Substitutions in a minibinder against a Bacteroides SMP-30/Gluconolaconase/LRE-like protein

The target was an SMP-30/Gluconolaconase/LRE-like region-containing protein from Bacteroides, possibly represented here by a single domain. Its site consisted mainly of loops, with a small helical part, and faced a 73-residue helical binder. Every structure, and every gain, loss or lack of change described below, was computed rather than measured.

Target sequence: MNKRIIGSVLLAAMTIISCKEAKKADVQVIPLKDSATVISDSLRFCEATCWNGESLYISNFGGDTINPLNTAGKGYIMEFNSGKPSVLIPADGRLNAPKGMCVVDNYLFVADVNSIVVFNLSDVSKSQKIKLPTKDSYVNDLAVNGKNLYATVTNTGNIYKLDVSSPENVKEQTPKLFANIPGANGIIATDSIIYVASYPVDGNTSAPNVIYSIRNLENPITEVFLNRMSQYDGLALSEDGKYLYFSTWVNGNVGKINIKDKKVENLILPIQLTGPADFSIHKGKLYIPDLPNSKVLVY

Starting binder: MTRREFRRQLAEAYREYLRRGAEEMEDPEARREFLRLIEASDEPALQLGEAYAMGGLTAEEALREYRRRYGRR

A model of the two together, with the target as the first chain:
Amino acid sequence: MNKRIIGSVLLAAMTIISCKEAKKADVQVIPLKDSATVISDSLRFCEATCWNGESLYISNFGGDTINPLNTAGKGYIMEFNSGKPSVLIPADGRLNAPKGMCVVDNYLFVADVNSIVVFNLSDVSKSQKIKLPTKDSYVNDLAVNGKNLYATVTNTGNIYKLDVSSPENVKEQTPKLFANIPGANGIIATDSIIYVASYPVDGNTSAPNVIYSIRNLENPITEVFLNRMSQYDGLALSEDGKYLYFSTWVNGNVGKINIKDKKVENLILPIQLTGPADFSIHKGKLYIPDLPNSKVLVY
Amino acid sequence: MTRREFRRQLAEAYREYLRRGAEEMEDPEARREFLRLIEASDEPALQLGEAYAMGGLTAEEALREYRRRYGRR
Repeated sequence: MNKRIIGSVLLAAMTIISCKEAKKADVQVIPLKDSATVISDSLRFCEATCWNGESLYISNFGGDTINPLNTAGKGYIMEFNSGKPSVLIPADGRLNAPKGMCVVDNYLFVADVNSIVVFNLSDVSKSQKIKLPTKDSYVNDLAVNGKNLYATVTNTGNIYKLDVSSPENVKEQTPKLFANIPGANGIIATDSIIYVASYPVDGNTSAPNVIYSIRNLENPITEVFLNRMSQYDGLALSEDGKYLYFSTWVNGNVGKINIKDKKVENLILPIQLTGPADFSIHKGKLYIPDLPNSKVLVY
Repeated sequence: MTRREFRRQLAEAYREYLRRGAEEMEDPEARREFLRLIEASDEPALQLGEAYAMGGLTAEEALREYRRRYGRR
């Protein structure tokens, strides 16, 4: 099912929730890769993966039960380098339900409920917190283009822009409203285009819940990129820039879109995912967090 | 965990927020109906929780939207 609030992202729609089926795209079944692995060491309700050089960062809500809106301060970030786990950001009260992440220079930006929390990777005890307006209660994902960071807020659909040219000193900024896309969830940026996936925040998948592109970033123009309704969560771009990968929370699927011709292919994964969330691609592999199961599928 | 199990846990997480939202409701009849809905089963708790916690509605507004969508004719 279907947030923010819940990124579940997923919540919505099942027993009852009868969704209008989008216009069918031409979908091909992709052969299973030869191998897949699972990372599960020290994870608890992980929502996002992010790469910094050879280090994989994984955000975790922590706690005893899933609560993407909590104020319990049990959120933490794990680091995996050459398969070796360590705690990057401890569960010390600074993070509640950390979600999407991105790295700017030597700083880690983390979406966390109503806020963006920023850590100095040379000394993680140093942090900054940027609160959004009170109504923006589900900051979900982050993307960087040049010296600008873009943050999606799923519950309002607001997309905010921050100047991150000086990431050591961003706490005094007032983020600027850049765009609004109902249910804005996963976000990924290329040099000239931002892609945004939409999630049905009221649990009812409907016409706005598609994938968008935003171009002409100084005077943004939002257009539908893939007119196929679903419960989208994460987005990732293949390293050659030819494919946009997406996750759909409710059915546990991952697929890819050929950007040039918009053909859609669903992946055949070696395990059933319950809630694939905000994933990343590194060296040809997907790092897909399955939040309810506290595991990352590497495929 | 299964999808059903996940939905059950999420419903319970939402109930904590929804119970607090109910305390701010001015109409006692609406508050009682709201509380009955969220405690009766997981589906109303998920639907009201999405409207309240995700959609940014007040508890009164979430109840009105719920009734509009799922209420009797």

The first variant, A13H, replaced a helix 1 alanine that packed against target Asn67. Predicted binding was weaker than for the starting design. No reliable pose emerged, but an imidazole ring may have been too bulky for a spot occupied by a methyl group.

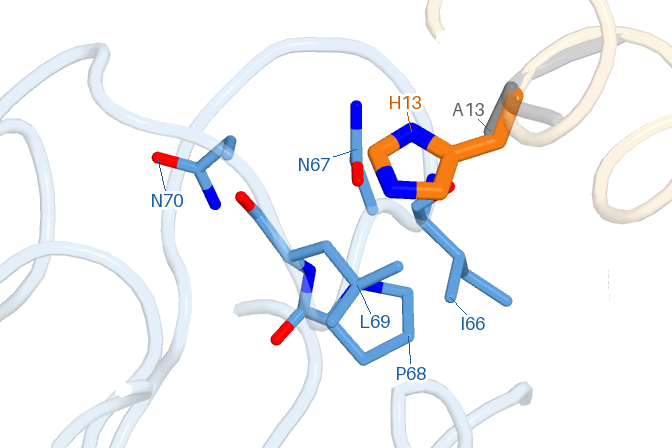
A13H overlaid on the earlier pose near target Asn67 and Pro68, with the old side chain gray, the new one orange and target residues blue. Only one of the repeated predictions is pictured each time, with dashes for its possible hydrogen bonds; the text counts only contacts that most of the models share.

Y14T changed the next helix 1 residue, a tyrosine resting on target Ile6. The variant underperformed the starting design in silico. Its placement was uncertain, although a short threonine would plausibly offer less hydrophobic surface than the ring.

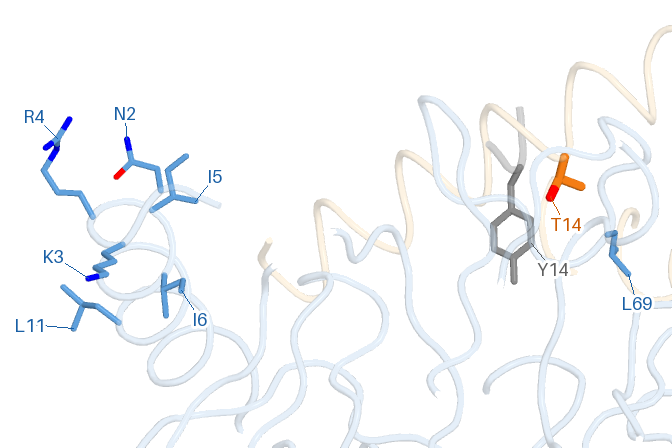
Y14T with target Arg4, Ile6 and Leu11.

F6Y/Y14W/R69Y altered that tyrosine along with binder Phe6, which packed on target Ile66, Trp249 and Pro292, and binder Arg69 in helix 4, which formed a salt bridge with target Asp202, hydrogen-bonded to its backbone and touched Asn204. The variant scored about level with the starting design and was not kept. Positions 6 and 14 stayed aromatic, but without a dependable pose, tolerance could not be told from offsetting effects.

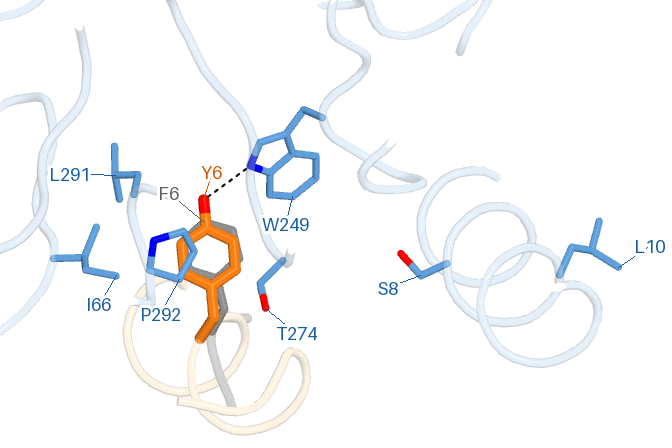
F6Y with target Ile66, Trp249 and Pro292.

E43Q removed the charge from a helix 3 glutamate that had no stable target contact. Predicted binding was essentially unchanged, and the starting design was retained. The variant could not be placed with confidence, but the result suited a position contributing little to the interface.

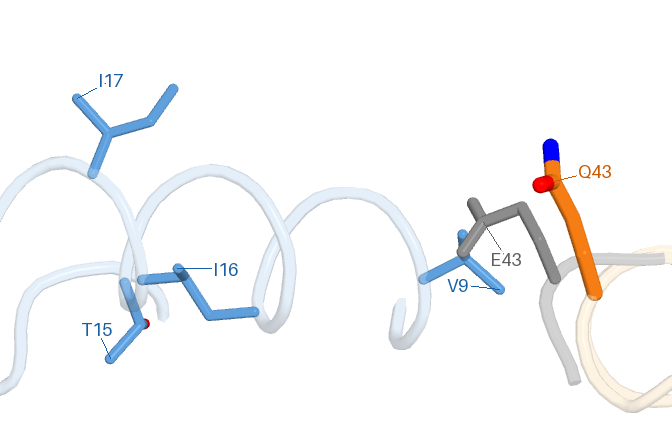
E43Q with target Val9, Thr15, Ile16 and Ile17.

L10E put a carboxylate in helix 1 where leucine had packed on target Pro68. This was predicted to weaken binding. No trustworthy pose was obtained; a charged group probably made a poor partner for the nonpolar proline ring.

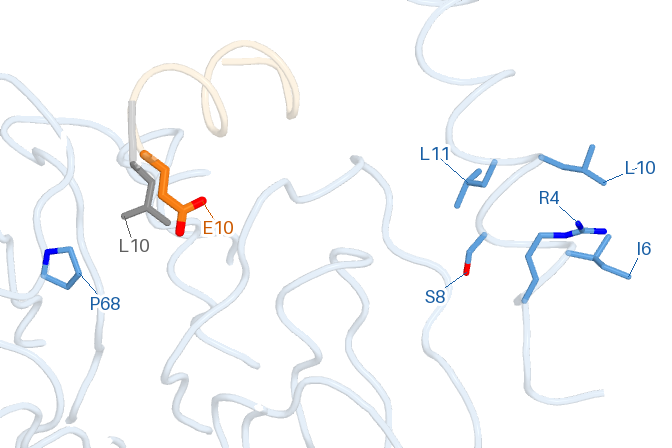
L10E with target Pro68, Arg4 and Ile6.

Q9E/Y17L/E50H involved two positions in helix 1 and one in helix 3. Binder Gln9 grazed target Phe45, Thr65 and Ile66; Tyr17 packed on target Leu69 and hydrogen-bonded to the backbone of Leu69 and Asn70; and Glu50 lay against target Asp202, bonding to the Gly203 backbone. The variant performed comparably to the starting design in silico and was set aside. In a shifted pose, Glu9 and Leu17 made only marginal contact, while His50 packed along target Val201 to Gly203 and bonded to the Val201 backbone. Binder Gln47 gained a hydrogen bond to target Asn204, but binder Met1 lost its packing on Ile66 and Arg69 its bond to the Asp202 backbone. Gains and losses may have cancelled.

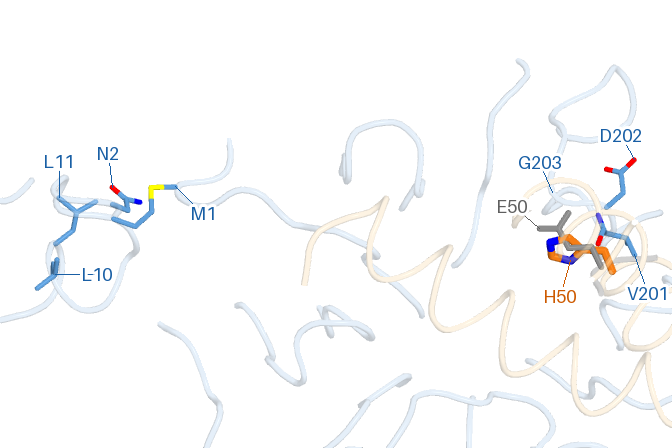
E50H with target Val201, Asp202 and Gly203.

M54E replaced a helix 3 methionine that packed on target Arg4, Ile6, Tyr138 and Thr154 and bonded through its backbone to Asn155. The variant was expected to be a weaker binder than the starting design. Its pose was unresolved, but the partly hydrophobic surroundings probably suited a flexible thioether better than a charge.

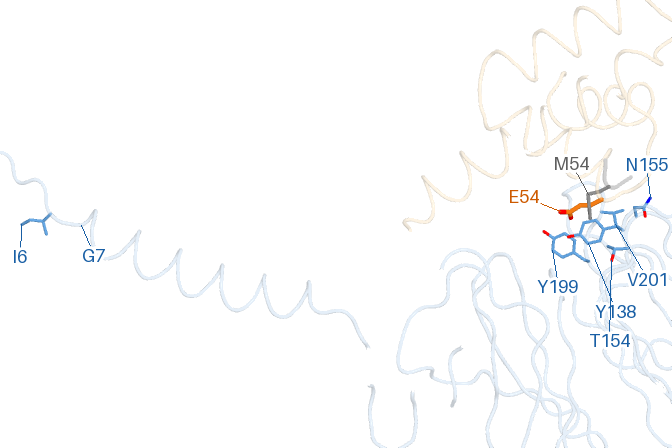
M54E with target Tyr138, Thr154 and Asn155.

F6V shortened the binder side chain lying against target Ile66, Trp249 and Pro292. It outperformed the starting design in silico and became the best design so far. Valine still packed on Ile66 and Pro292, though not Trp249, and in the shifted pose binder Arg3 gained a hydrogen bond to the backbone of target Leu273. The smaller hydrophobic group may have let helix 1 settle more favorably.

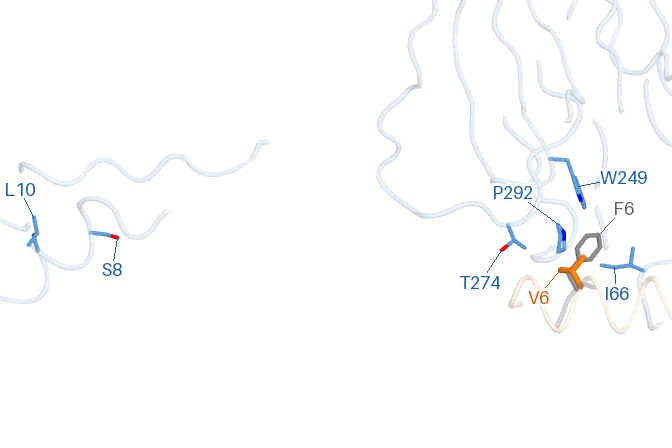
F6V with target Ile66, Trp249 and Pro292.

On that background, E50K reversed the charge of a glutamate that now only brushed target Val201, Asp202 and Gly203. Predicted binding was stronger, and the substitution was carried forward with F6V. Lys50 packed against Asp202. No salt bridge was seen, but removing an acid from beside the aspartate plausibly relieved repulsion.

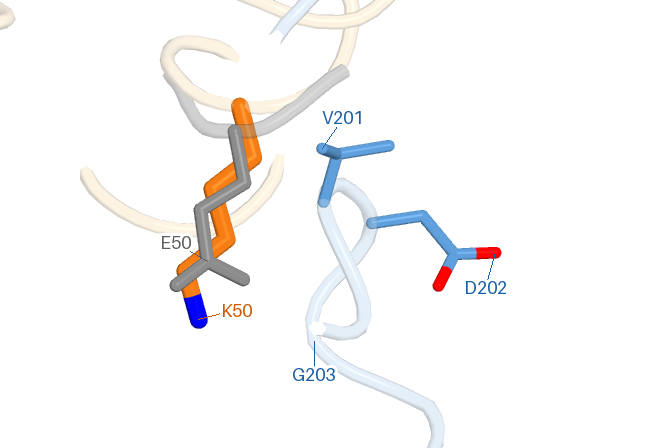
E50K with target Val201, Asp202 and Gly203.

M54N returned to the helix 3 methionine, which now packed on target Tyr138, Asn155 and Val201. The variant scored below the best design so far. Asparagine made a backbone hydrogen bond to Asn155 but lost the packing. Together with M54E, this suggested that the position needed a long, nonpolar side chain.

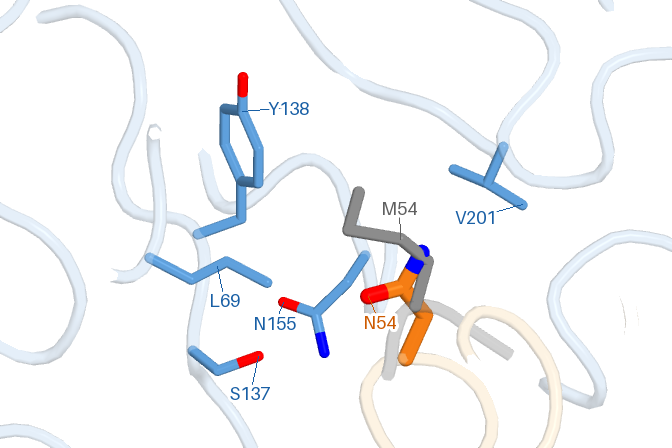
M54N with target Tyr138, Asn155 and Val201.

R3L/E16D/M54T changed that methionine together with two helix 1 residues. Binder Arg3 hydrogen-bonded to the backbone of target Val250 and Thr274 and packed on the latter, while Glu16 scarcely reached target Asn67. Predicted binding was far weaker, with no credible pose. Leucine's side chain cannot donate hydrogen bonds and threonine lacks methionine's reach, so either could have contributed, but the effects were not separated.

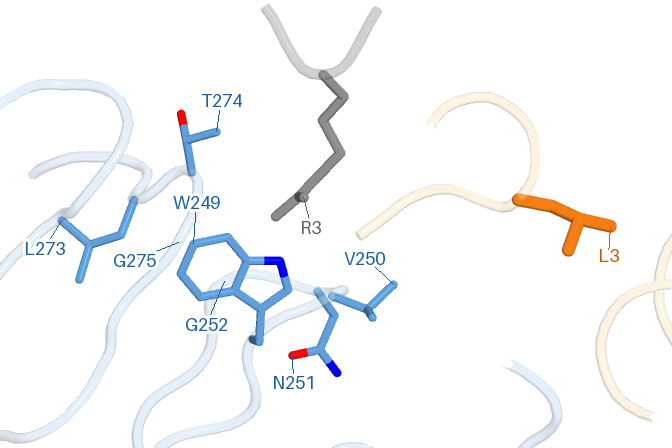
R3L overlaid on the earlier pose near target Val250 and Thr274.

R3L/V6F/Q9E combined the same arginine substitution with changes at binder Val6, which packed on target Pro292, and Gln9, which now packed on target Thr65 and bonded to the Ile66 backbone. The variant scored far below the best design so far and could not be reliably positioned. It removed the side-chain donors at positions 3 and 9 and undid F6V. The recurrence of R3L made it a suspect, without establishing it as the cause.

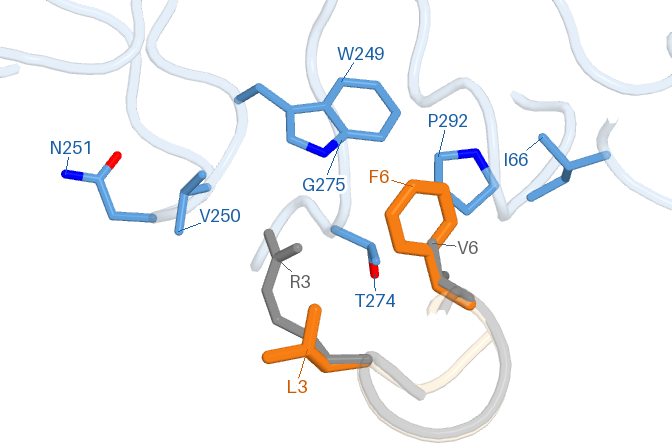
R3L and V6F overlaid on the earlier pose near target Ile66, Val250, Thr274 and Pro292.

R69W replaced the helix 4 arginine that formed a salt bridge with target Asp202. The substitution was predicted to weaken binding. The pose moved, and tryptophan found no lasting contact. Loss of the charge pair was a plausible cause, although the earlier variant containing R69Y had shown no net penalty, so its importance may have depended on context.

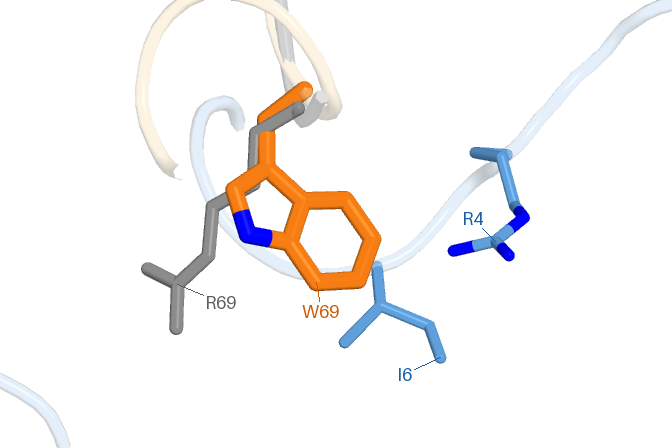
R69W, with the old binder overlaid on the new pose, near target Arg4 and Ile6.

R3K/Y17I/A40E changed binder Arg3, bonded to the backbone of target Val250 and Thr274; Tyr17, which packed on target Leu69 and bonded to its backbone; and Ala40 in helix 2, which had no persistent contact. The variant was expected to be a stronger binder and became the best design so far. The pose shifted, with Lys3 keeping the Val250 bond and the packing on Thr274, Ile17 packing on Leu69, and Glu40 making no steady contact. A cationic donor and a hydrophobic contact were thus preserved, but the contacts did not explain the gain, and no single substitution could be credited.

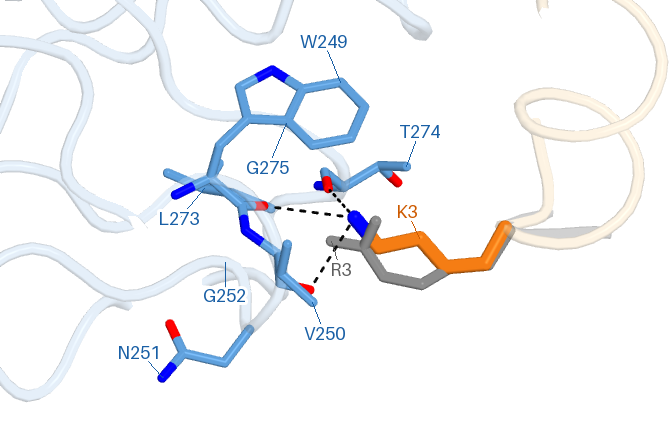
R3K with target Val250, Leu273 and Thr274.

M1K/V6I/A53E altered binder Met1, which packed on target Phe45, Ile66 and Pro292 and bonded through its backbone to Asn293; Val6, which also packed on Ile66 and Pro292; and Ala53 in helix 3, which lightly touched target Leu69, Ser137 and Asn155. The variant underperformed the best design so far by a wide margin in silico and gave no convincing pose. A charge on the hydrophobic patch, or extra bulk at positions 6 and 53, might have been responsible.

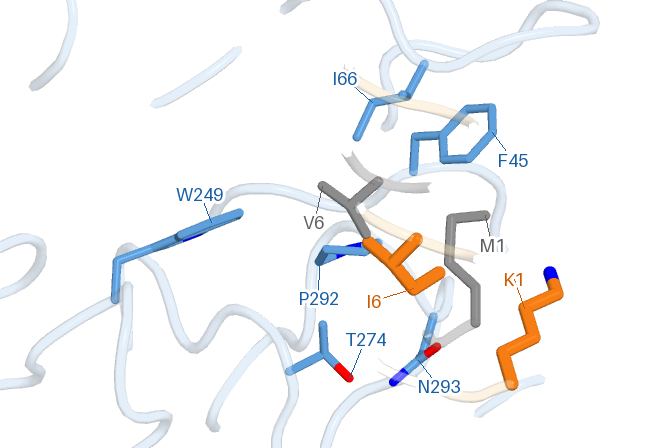
M1K and V6I with target Phe45, Ile66, Pro292 and Asn293.

The best design overall carried R3K/F6V/Y17I/A40E/E50K. It was predicted to bind far more strongly than the starting design, with a confidently modelled interface.

Final binder: MTKREVRRQLAEAYREILRRGAEEMEDPEARREFLRLIEESDEPALQLGKAYAMGGLTAEEALREYRRRYGRR

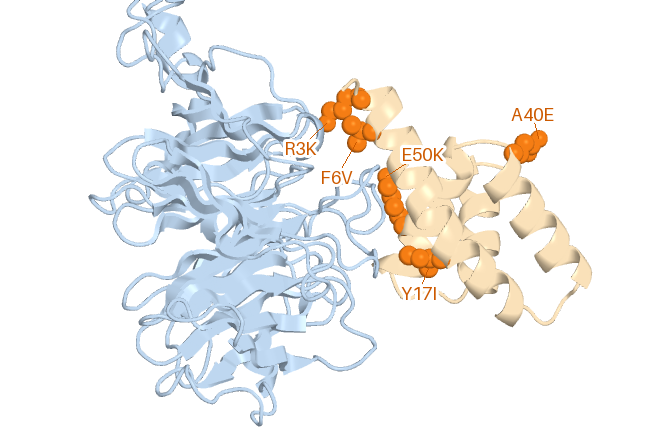
The final complex, with the target pale blue, the binder pale orange and side chains that differ from the start as orange spheres.

The predictions favored an interface carried by the binder's N-terminus, helix 1 and Met54. Met1 and a compact Val6 covered the hydrophobic patch at target Ile66 and Pro292, while a basic donor at position 3 reached the target Val250 backbone. Along target Thr65 to Leu69, the favored arrangement was a hydrogen-bonding Gln9, nonpolar Leu10, small Ala13 and hydrophobic Ile17, although positions 1, 3, 9 and 17 were never varied alone. Position 54 preferred methionine against target Tyr138, Asn155 and Val201. Basic residues at binder positions 50 and 69 were favored when they lay near target Asp202, though neither was among the final design's main contacts. The predictions argued against acids at positions 10, 50 and 54, short polar residues at 14 and 54, added bulk at 13, tryptophan at 69 and, less certainly, leucine at 3.